Engineer: A tryptophan at the very end of the target's chain forms part of this site. The target is a death-on-curing family toxin from an Actinomycetota type II toxin-antitoxin system: MIYLTRTELLHVAARVLGDEVQVRDHGLLHAASARPQATFGGIDAYPTLAEKAAALLHSLARNHALVDGNKRLALGATIAFLGLNGSRLALSNDEAYELVMRVAAGETNDITQIAGLIASGSQPW

The starting binder is a nanobody, numbered sequentially along its chain: QLQLVESGGGLVQAGGSMRLSCAASRNINDVSVGWHRQAPGKQRELVAKIYIWFGHYADSVKGRFTISRDNTKNTVYLQMNSLKVEDTAVYYCAATSAAGARQYWGQGTQVTVSS

Folding the sequences together gives this model.
């Protein structure tokens, strides 16, 4: 399993937003990068690739680590994370946009539900 | 199936530079492609991996190595700068299909860094 570091999230942000990235809170960006590896009582909190991706997406879409572009970062980071780990997000542009918007708006807060949407829109190569 | 052919290896002095190429037999735009290396007596380790525009690096090579690709040539490159004797290994190109269920490997290319 390849996880994205805070520095790698900044690289994703630069790519998806252009050359200017304004970080509001570096601590929140670090927290998002660490969330997929979280444990509860020594047990992996997000055991599947889809659940790990959902945790990353949810954190980045909701925690406002950047001044602007948090939704685009969340989508870009999710795509990079899945692809590095051998999975391709196959959602249409409209479907991907809608998923991120719903998570950002708080309409979809359940990591398991988000993971289900990611898994249904993800395909092996 | 997918075939991967590495080239560009050889002998180089420490502090020098070298560029490895991995040519794929078909389009790899949506495939993650990585470079792995195996030094004598050691296990194979990931060096760098690229997916679309995003590159990931092992800590031991960050700042010295750059992975890139040319979509028009279906080729992935590993630019290796500031080479160390510890970088001496056989370098393998690998591509991952279907959630890591199948990996495709090249034959490997020897890189030898002399002091």
């Amino acid at each position: 399993m390849i996880y994205l570091t805070r520095t790698e999230l900044l690289h994703v942000a630069a790519r998806v937003l252009g050359d200017e990235v304004q970080v509001r809170d570096h601590g929140l960006l670090h927290a998002a990068s660490a969330r997929p590896q979280a444990t509860f009582g020594g047990i992996d909190a997000y055991p599947t690739l889809a659940e790990k991706a959902a945790a990353l997406l949810h954190s980045l879409a909701r925690n406002h680590a950047l001044v602007d572009g948090n939704k685009r970062l969340a989508l870009g980071a999710t795509i990079a994370f899945l692809g590095l780990n051998g999975s391709r997000l196959a959602l249409s542009n409209d479907e991907a946009y809608e998923l991120v918007m719903r998570v950002a708006a708080g309409e979809t807060n359940d990591i398991t539900q988000i993971a289900g949407l990611i898994a249904s829109g993800s395909q092996p190569w | 199936q997918l075939q991967l052919v590495e080239s560009g290896g050889g002998l180089v002095q420490a502090g020098g530079s070298m560029r490895l190429s991995c040519a794929a037999s078909r389009n790899i735009n949506d495939v993650s492609v990585g470079w792995h290396r195996q030094a004598p007596g050691k296990q194979r380790e990931l060096v760098a991996k690229i997916y679309i525009w995003f590159g990931h690096y092992a800590d031991s090579v960050k700042g010295r190595f750059t992975i890139s690709r040319d979509n028009t040539k279906n080729t992935v490159y590993l630019q290796m700068n500031s080479l160390k004797v510890e970088d001496t290994a056989v370098y393998y190109c690998a591509a991952t299909s279907a959630a890591g269920a199948r990996q495709y490997w090249g034959q490997g290319t020897q890189v030898t860094v002399s002091s």

How do they meet?

Analyst: All structures and binding outcomes here are computed predictions, with nothing measured experimentally. That tryptophan, target Trp125, touches binder Asp30 in CDR1, Tyr51 in CDR2 and Ala98 in CDR3. CDR2 also covers a largely nonpolar helical patch that includes target Val12, Ile79, Ala80 and Leu84, while CDR3 meets the target's loop at Gly86. Each trial edits the best binder so far, the template.

Engineer: Compared with the starting template, does p.Tyr51Trp improve binding?

Analyst: No, predicted binding declines. Binder Tyr51 rests against target Ile79, Gly83 and Trp125, whereas the variant has no reliable placement. The larger indole may fit poorly so close to the helix.

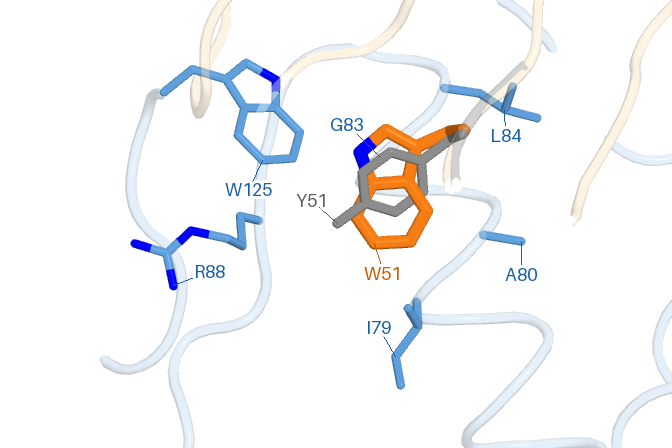
The p.Tyr51Trp variant overlaid on the template's pose, with the old side chain gray, the new one orange, and target residues including Ile79, Gly83 and Trp125 blue. Dashes in these pictures mark polar contacts in a single prediction; only those that persist from model to model count as bonds in the text.

Engineer: Would you expect p.Asp30Gly to help the binder engage?

Analyst: No, it is expected to hinder engagement. Binder Asp30 lies against target Arg88 and Trp125; with glycine, the pose is uncertain. Losing a negative charge beside arginine, or loosening CDR1, could be responsible.

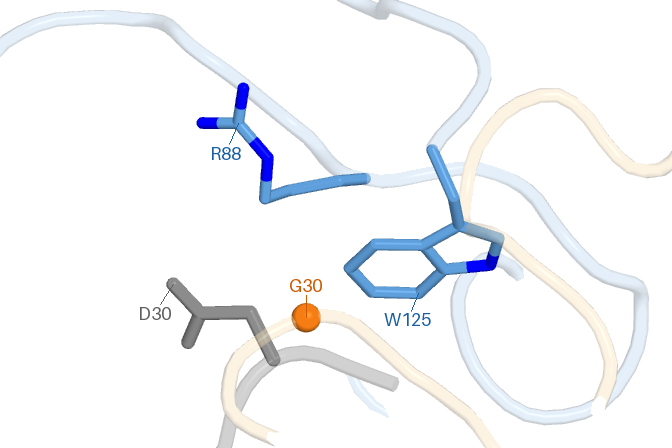
The p.Asp30Gly variant overlaid on the template's pose, beside target Arg88 and Trp125.

Engineer: Is p.Tyr51His a favourable edit?

Analyst: No, it is predicted to be unfavourable. No dependable pose emerges. Histidine is smaller and more polar than tyrosine, so it may cover target Ile79 and Gly83 less well.

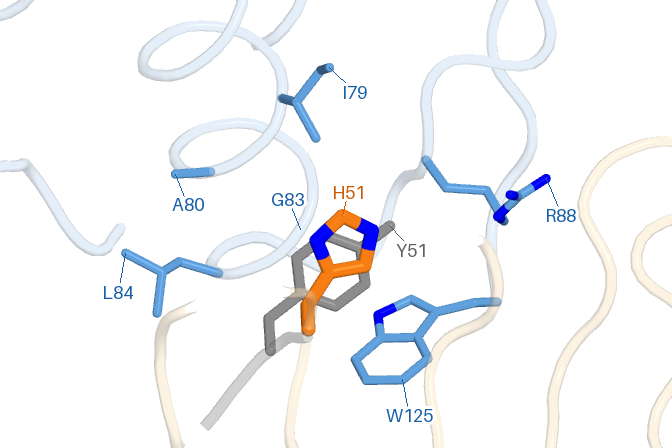
The p.Tyr51His edit with target Ile79, Gly83, Leu84 and Trp125.

Engineer: Is binding diminished with p.Gly55Asp?

Analyst: Yes, modelled binding is diminished. Gly55 in CDR2 only grazes target Glu8, and the variant cannot be placed with confidence. Aspartate might repel that glutamate or strain a backbone shape that glycine allows.

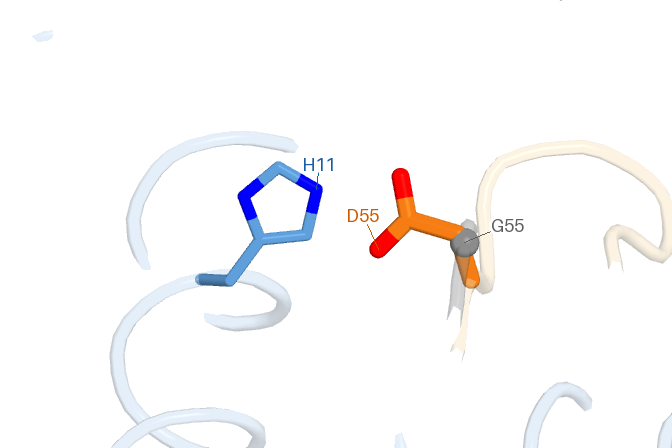
The p.Gly55Asp variant overlaid on the template's pose, near target His11.

Engineer: Characterise the outcome of p.Trp53Phe.

Analyst: Impaired binding is predicted. Binder Trp53 spans Val12, Arg15 and Val16 on a target helix, while phenylalanine leaves the pose unresolved. Its smaller ring probably cannot cover both valines and the arginine side chain.

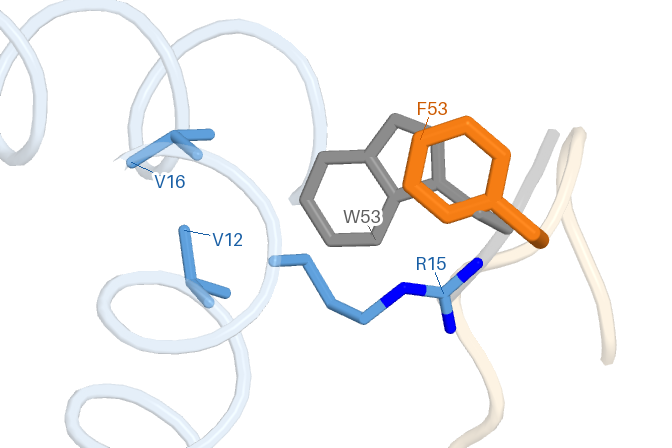
The p.Trp53Phe edit with target Val12, Arg15 and Val16.

Engineer: What's the outcome of p.Ser97Ile?

Analyst: A large predicted improvement, and this becomes the template. Ser97 in CDR3 hardly reaches target Trp125, but isoleucine lies against it, plausibly giving the indole a better nonpolar partner.

Elsewhere, binder Ser32 gains contact with target Leu84 and a hydrogen bond to its backbone, and binder Lys49 reaches target Ile2. Binder Tyr51 lets go of target Trp125, as binder Ala98 does of target Pro124.

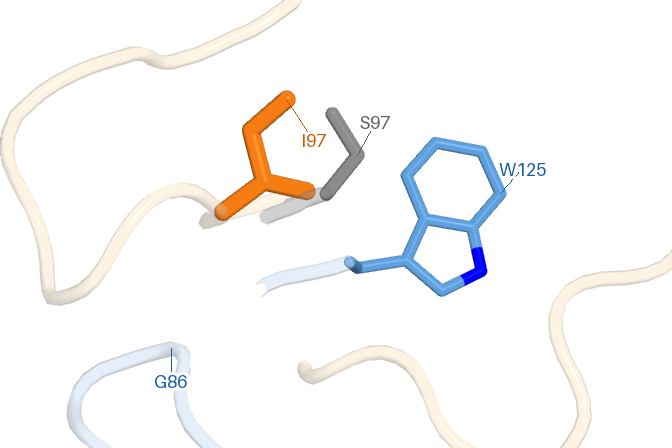
The p.Ser97Ile edit with target Gly86 and Trp125.

Engineer: Against that template, do p.Ile52Val and p.Phe54Val together improve binding?

Analyst: No, predicted binding declines sharply. Binder Ile52 has no consistent contact, but Phe54 nestles among target Leu4, Glu8, Val12, Ala80 and Leu84. The variant has no trustworthy pose. Losing the ring could leave that patch underfilled, though this trial cannot separate the edits.

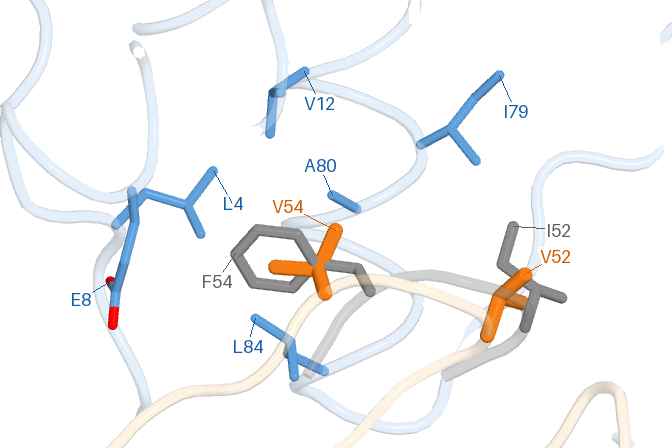
The p.Ile52Val and p.Phe54Val edits with target Leu4, Val12, Ile79 and Leu84.

Engineer: Would you expect p.Tyr51Arg to help?

Analyst: No, it is expected to hinder engagement greatly. Binder Tyr51 now covers target Ile79, Gly83 and Leu84, and arginine yields no settled placement. A flexible, charged side chain seems ill suited to that nonpolar surface.

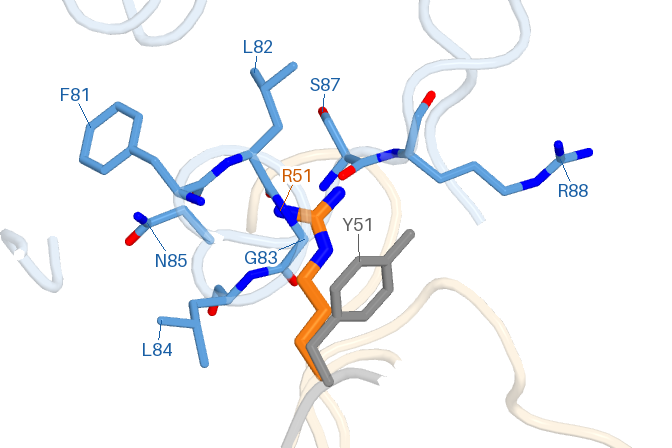
The p.Tyr51Arg variant overlaid on the template's pose, near target Gly83, Leu84 and Arg88.

Engineer: Is p.Ser32Tyr favourable?

Analyst: No, it is strongly unfavourable in the prediction. Ser32 in CDR1 sits close enough to hydrogen-bond to the backbone of target Leu84. With tyrosine the pose is doubtful, probably because there is no room for a ring.

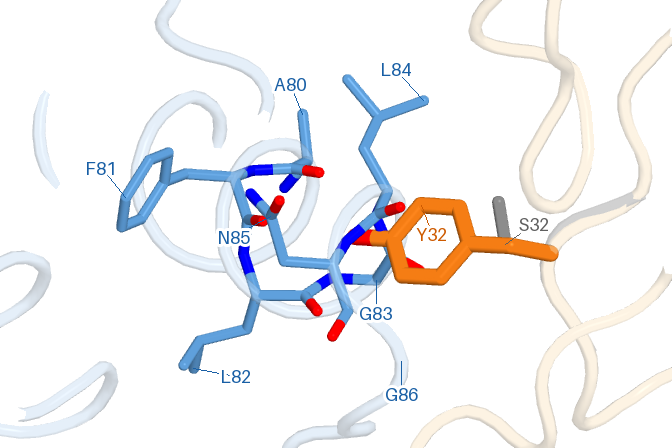
The p.Ser32Tyr variant overlaid on the template's pose, near target Gly83, Leu84 and Asn85.

Engineer: Is binding diminished with p.Phe54His?

Analyst: Yes, computed binding is greatly diminished, and no reliable pose remains. This trial isolates binder position 54. Histidine keeps a ring, but its polar nitrogens likely suit target Leu4, Val12, Ala80 and Leu84 less well than phenylalanine's hydrocarbon surface.

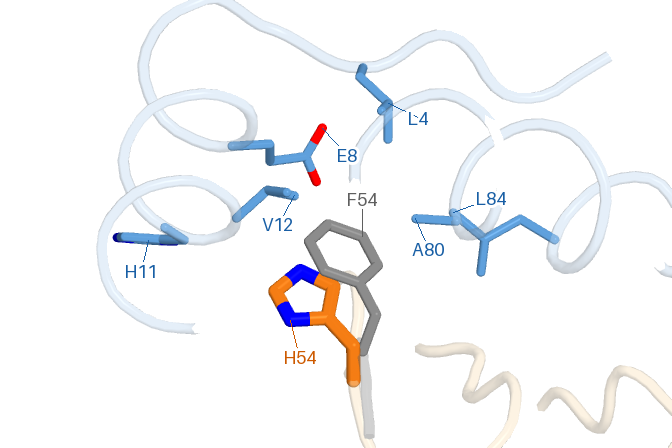
The p.Phe54His variant overlaid on the template's pose, among target Leu4, Val12, Ala80 and Leu84.

Engineer: Characterise the outcome of p.Val31Leu.

Analyst: Predicted binding is impaired. Both valine and leucine at this CDR1 position touch target Trp125, so the contacts do not explain the decline.

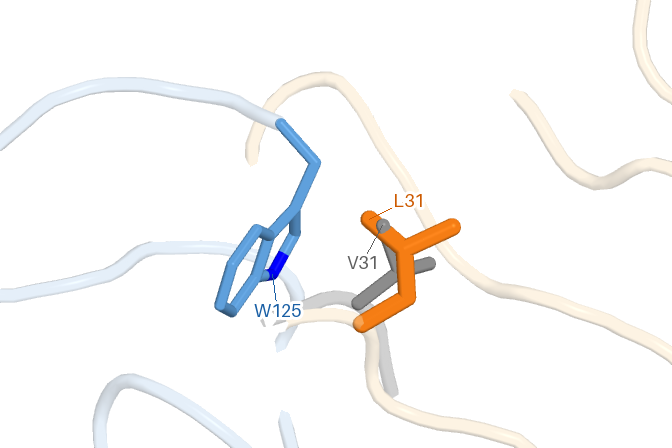
The p.Val31Leu edit beside target Trp125.

Engineer: What's the outcome of p.Ala99Val?

Analyst: A large reduction in modelled binding. Binder Ala99 hydrogen-bonds to target Gly86, backbone to backbone, and the variant's placement is uncertain. Such a bond needs a close approach, which branched valine may obstruct.

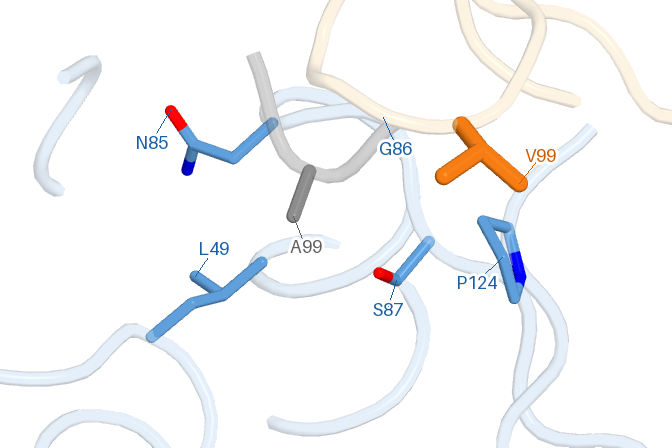
The p.Ala99Val variant overlaid on the template's pose, near target Leu49, Gly86 and Pro124.

Engineer: Do p.Val31Tyr and p.Phe54Leu together improve on the template?

Analyst: No, predicted binding falls steeply. Binder Val31 meets target Trp125 and binder Phe54 fills the helical patch, but neither replacement can be located reliably. Tyrosine may crowd the tryptophan and leucine may underfill the patch; either or both could be responsible.

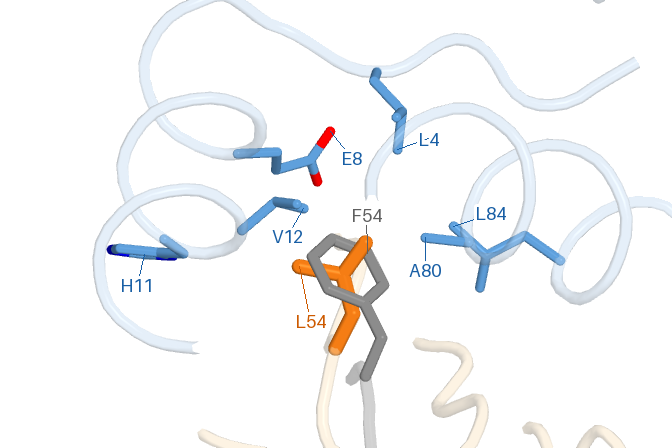
The p.Phe54Leu edit with target Leu4, Val12, Ala80 and Leu84.

Engineer: Would you expect p.Thr96Tyr to help engagement?

Analyst: No, it is expected to hinder it severely. Thr96 in CDR3 brushes target Leu84, Asn85 and Gly86. Tyrosine skims only Gly86, and binder Gly100 loses its backbone hydrogen bond to target Asn85. The bulky ring may shift CDR3 out of alignment with that loop.

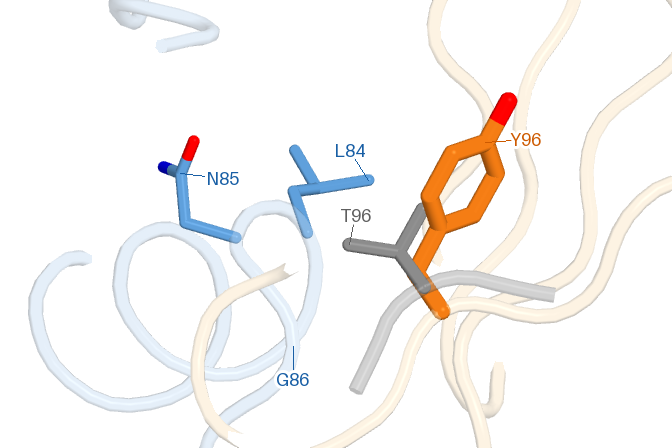
The p.Thr96Tyr edit with target Leu84, Asn85 and Gly86.

Engineer: Is p.Ser32Ala favourable?

Analyst: Yes, it is predicted to be favourable, and it joins the template. Alanine keeps the contact with target Leu84 while giving up the hydrogen bond to its backbone. Perhaps that bond does not repay the cost of taking serine's hydroxyl out of water, and a small nonpolar group fits more easily.

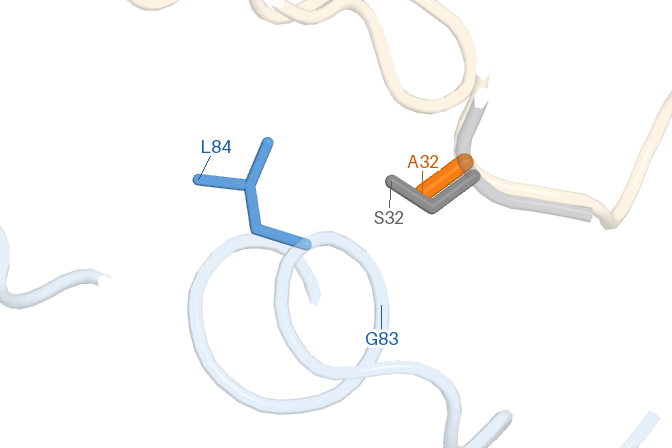
The p.Ser32Ala edit with target Gly83 and Leu84.

Engineer: Is binding diminished with p.Thr96Asn?

Analyst: Yes, predicted binding is much diminished. Asparagine meets target Trp125 instead of skirting Leu84, Asn85 and Gly86. Binder Tyr51 also reaches that tryptophan, but it and binder Ala32 lose target Leu84, while binder Asp30 loses target Arg88. The new contacts apparently cannot make up for those surrendered.

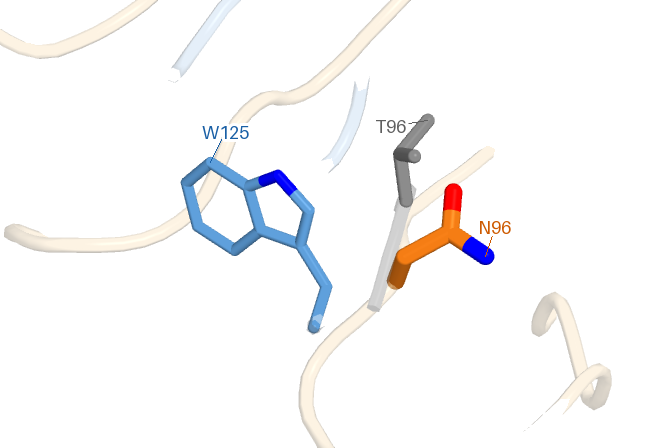
The p.Thr96Asn edit beside target Trp125, with the template overlaid on the variant's pose.

Engineer: Characterise p.Tyr51Arg on the template carrying Ala32.

Analyst: Severely impaired binding is predicted. Tyrosine's contacts with target Ile79, Gly83 and Leu84 again give way to an unresolved pose. The smaller residue at binder position 32 does not appear to make a charge welcome here.

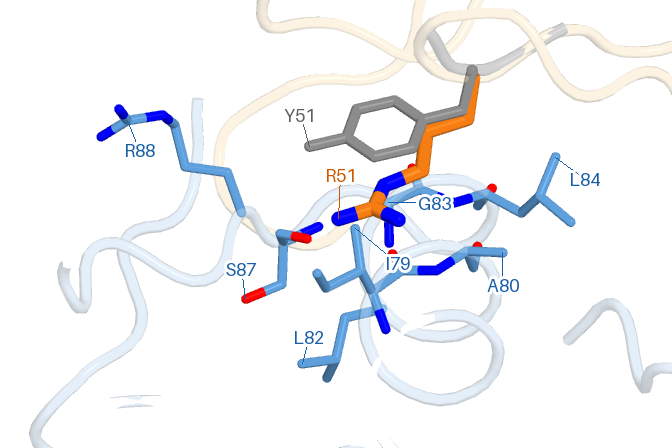
The p.Tyr51Arg variant overlaid on the template's pose, near target Ile79, Gly83, Leu84 and Arg88.

Engineer: What's the outcome of p.Tyr51Trp on this template?

Analyst: A large predicted reduction. Tryptophan keeps target Ile79, Gly83 and Leu84 and adds Ala80, and binder Ala98 gains a backbone hydrogen bond to target Gly86. However, binder Trp53 loses target Val16. The larger ring may disturb how the rest of CDR2 sits, despite the added contacts.

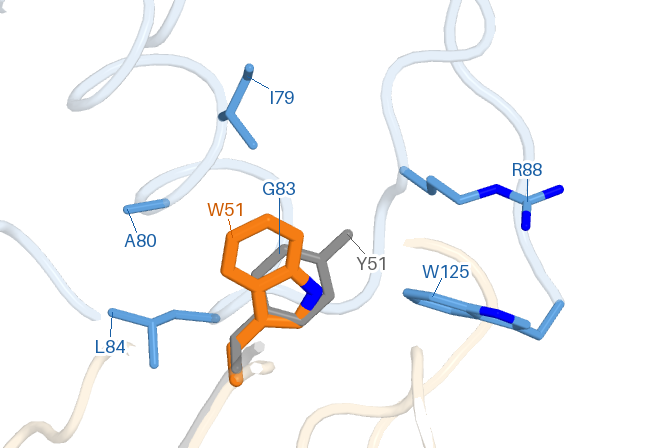
The p.Tyr51Trp edit with target Ile79, Ala80, Gly83 and Leu84.

Engineer: Do p.Ala32Gly and p.Ile52Arg together improve on the template?

Analyst: Yes, predicted binding improves, and both are carried forward. Binder Ala32 rests on target Leu84, whereas glycine just grazes target Gly83. Binder Ile52 has no lasting contact, whereas arginine lightly touches target Ile79 and Arg88. Binder Ala98 also gains a backbone hydrogen bond to target Gly86. The loops may settle more closely, but neither edit can be credited alone.

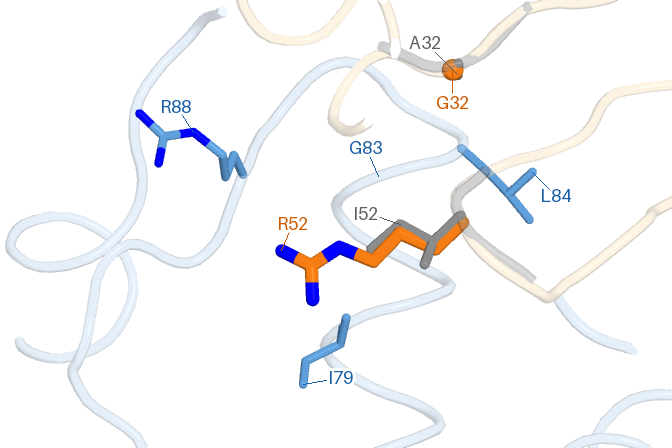
The p.Ala32Gly and p.Ile52Arg edits with target Ile79, Gly83, Leu84 and Arg88.

Engineer: Which design is best overall?

Analyst: That one, which differs from the start by p.Ser32Gly, p.Ile52Arg and p.Ser97Ile. It is predicted to bind far better, with a confidently modelled interface: QLQLVESGGGLVQAGGSMRLSCAASRNINDVGVGWHRQAPGKQRELVAKIYRWFGHYADSVKGRFTISRDNTKNTVYLQMNSLKVEDTAVYYCAATIAAGARQYWGQGTQVTVSS

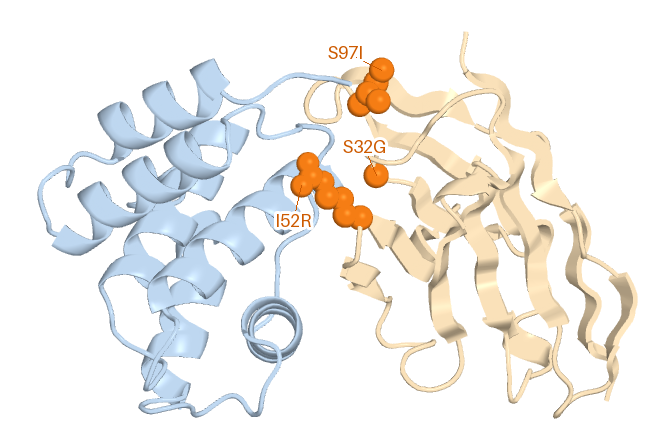
The whole final complex, with the target pale blue, the binder pale orange and the side chains that differ from the start as orange spheres.

Engineer: What does this target want from a binder?

Analyst: On the helices, the predictions favour closely fitted aromatics from CDR2: Tyr51 over target Ile79, Gly83 and Leu84, Trp53 across target Val12, Arg15 and Val16, and Phe54 among target Leu4, Val12, Ala80 and Leu84. Binder Lys49 hydrogen-bonds to the backbone of target Leu84, and binder His56 to target Glu8, though no trial tests either.

Around target Trp125, they favour branched nonpolar side chains, binder Ile97 and Val31, with binder Asp30 retained beside target Arg88. Along the target's loop, they favour keeping binder Thr96 and a small Ala99, where the backbone of binder residues 98 to 100 bonds to target Asn85 and Gly86. Binder position 32 does best small, as alanine, or as glycine when paired with Arg52.

The predictions argue against bulk at binder positions 31, 32, 96 and 99, asparagine at 96, glycine at 30 and aspartate at 55. They also disfavour shrinking the CDR2 aromatics, making 51 or 54 more polar, and enlarging 51, even when the bigger ring touches more of the target.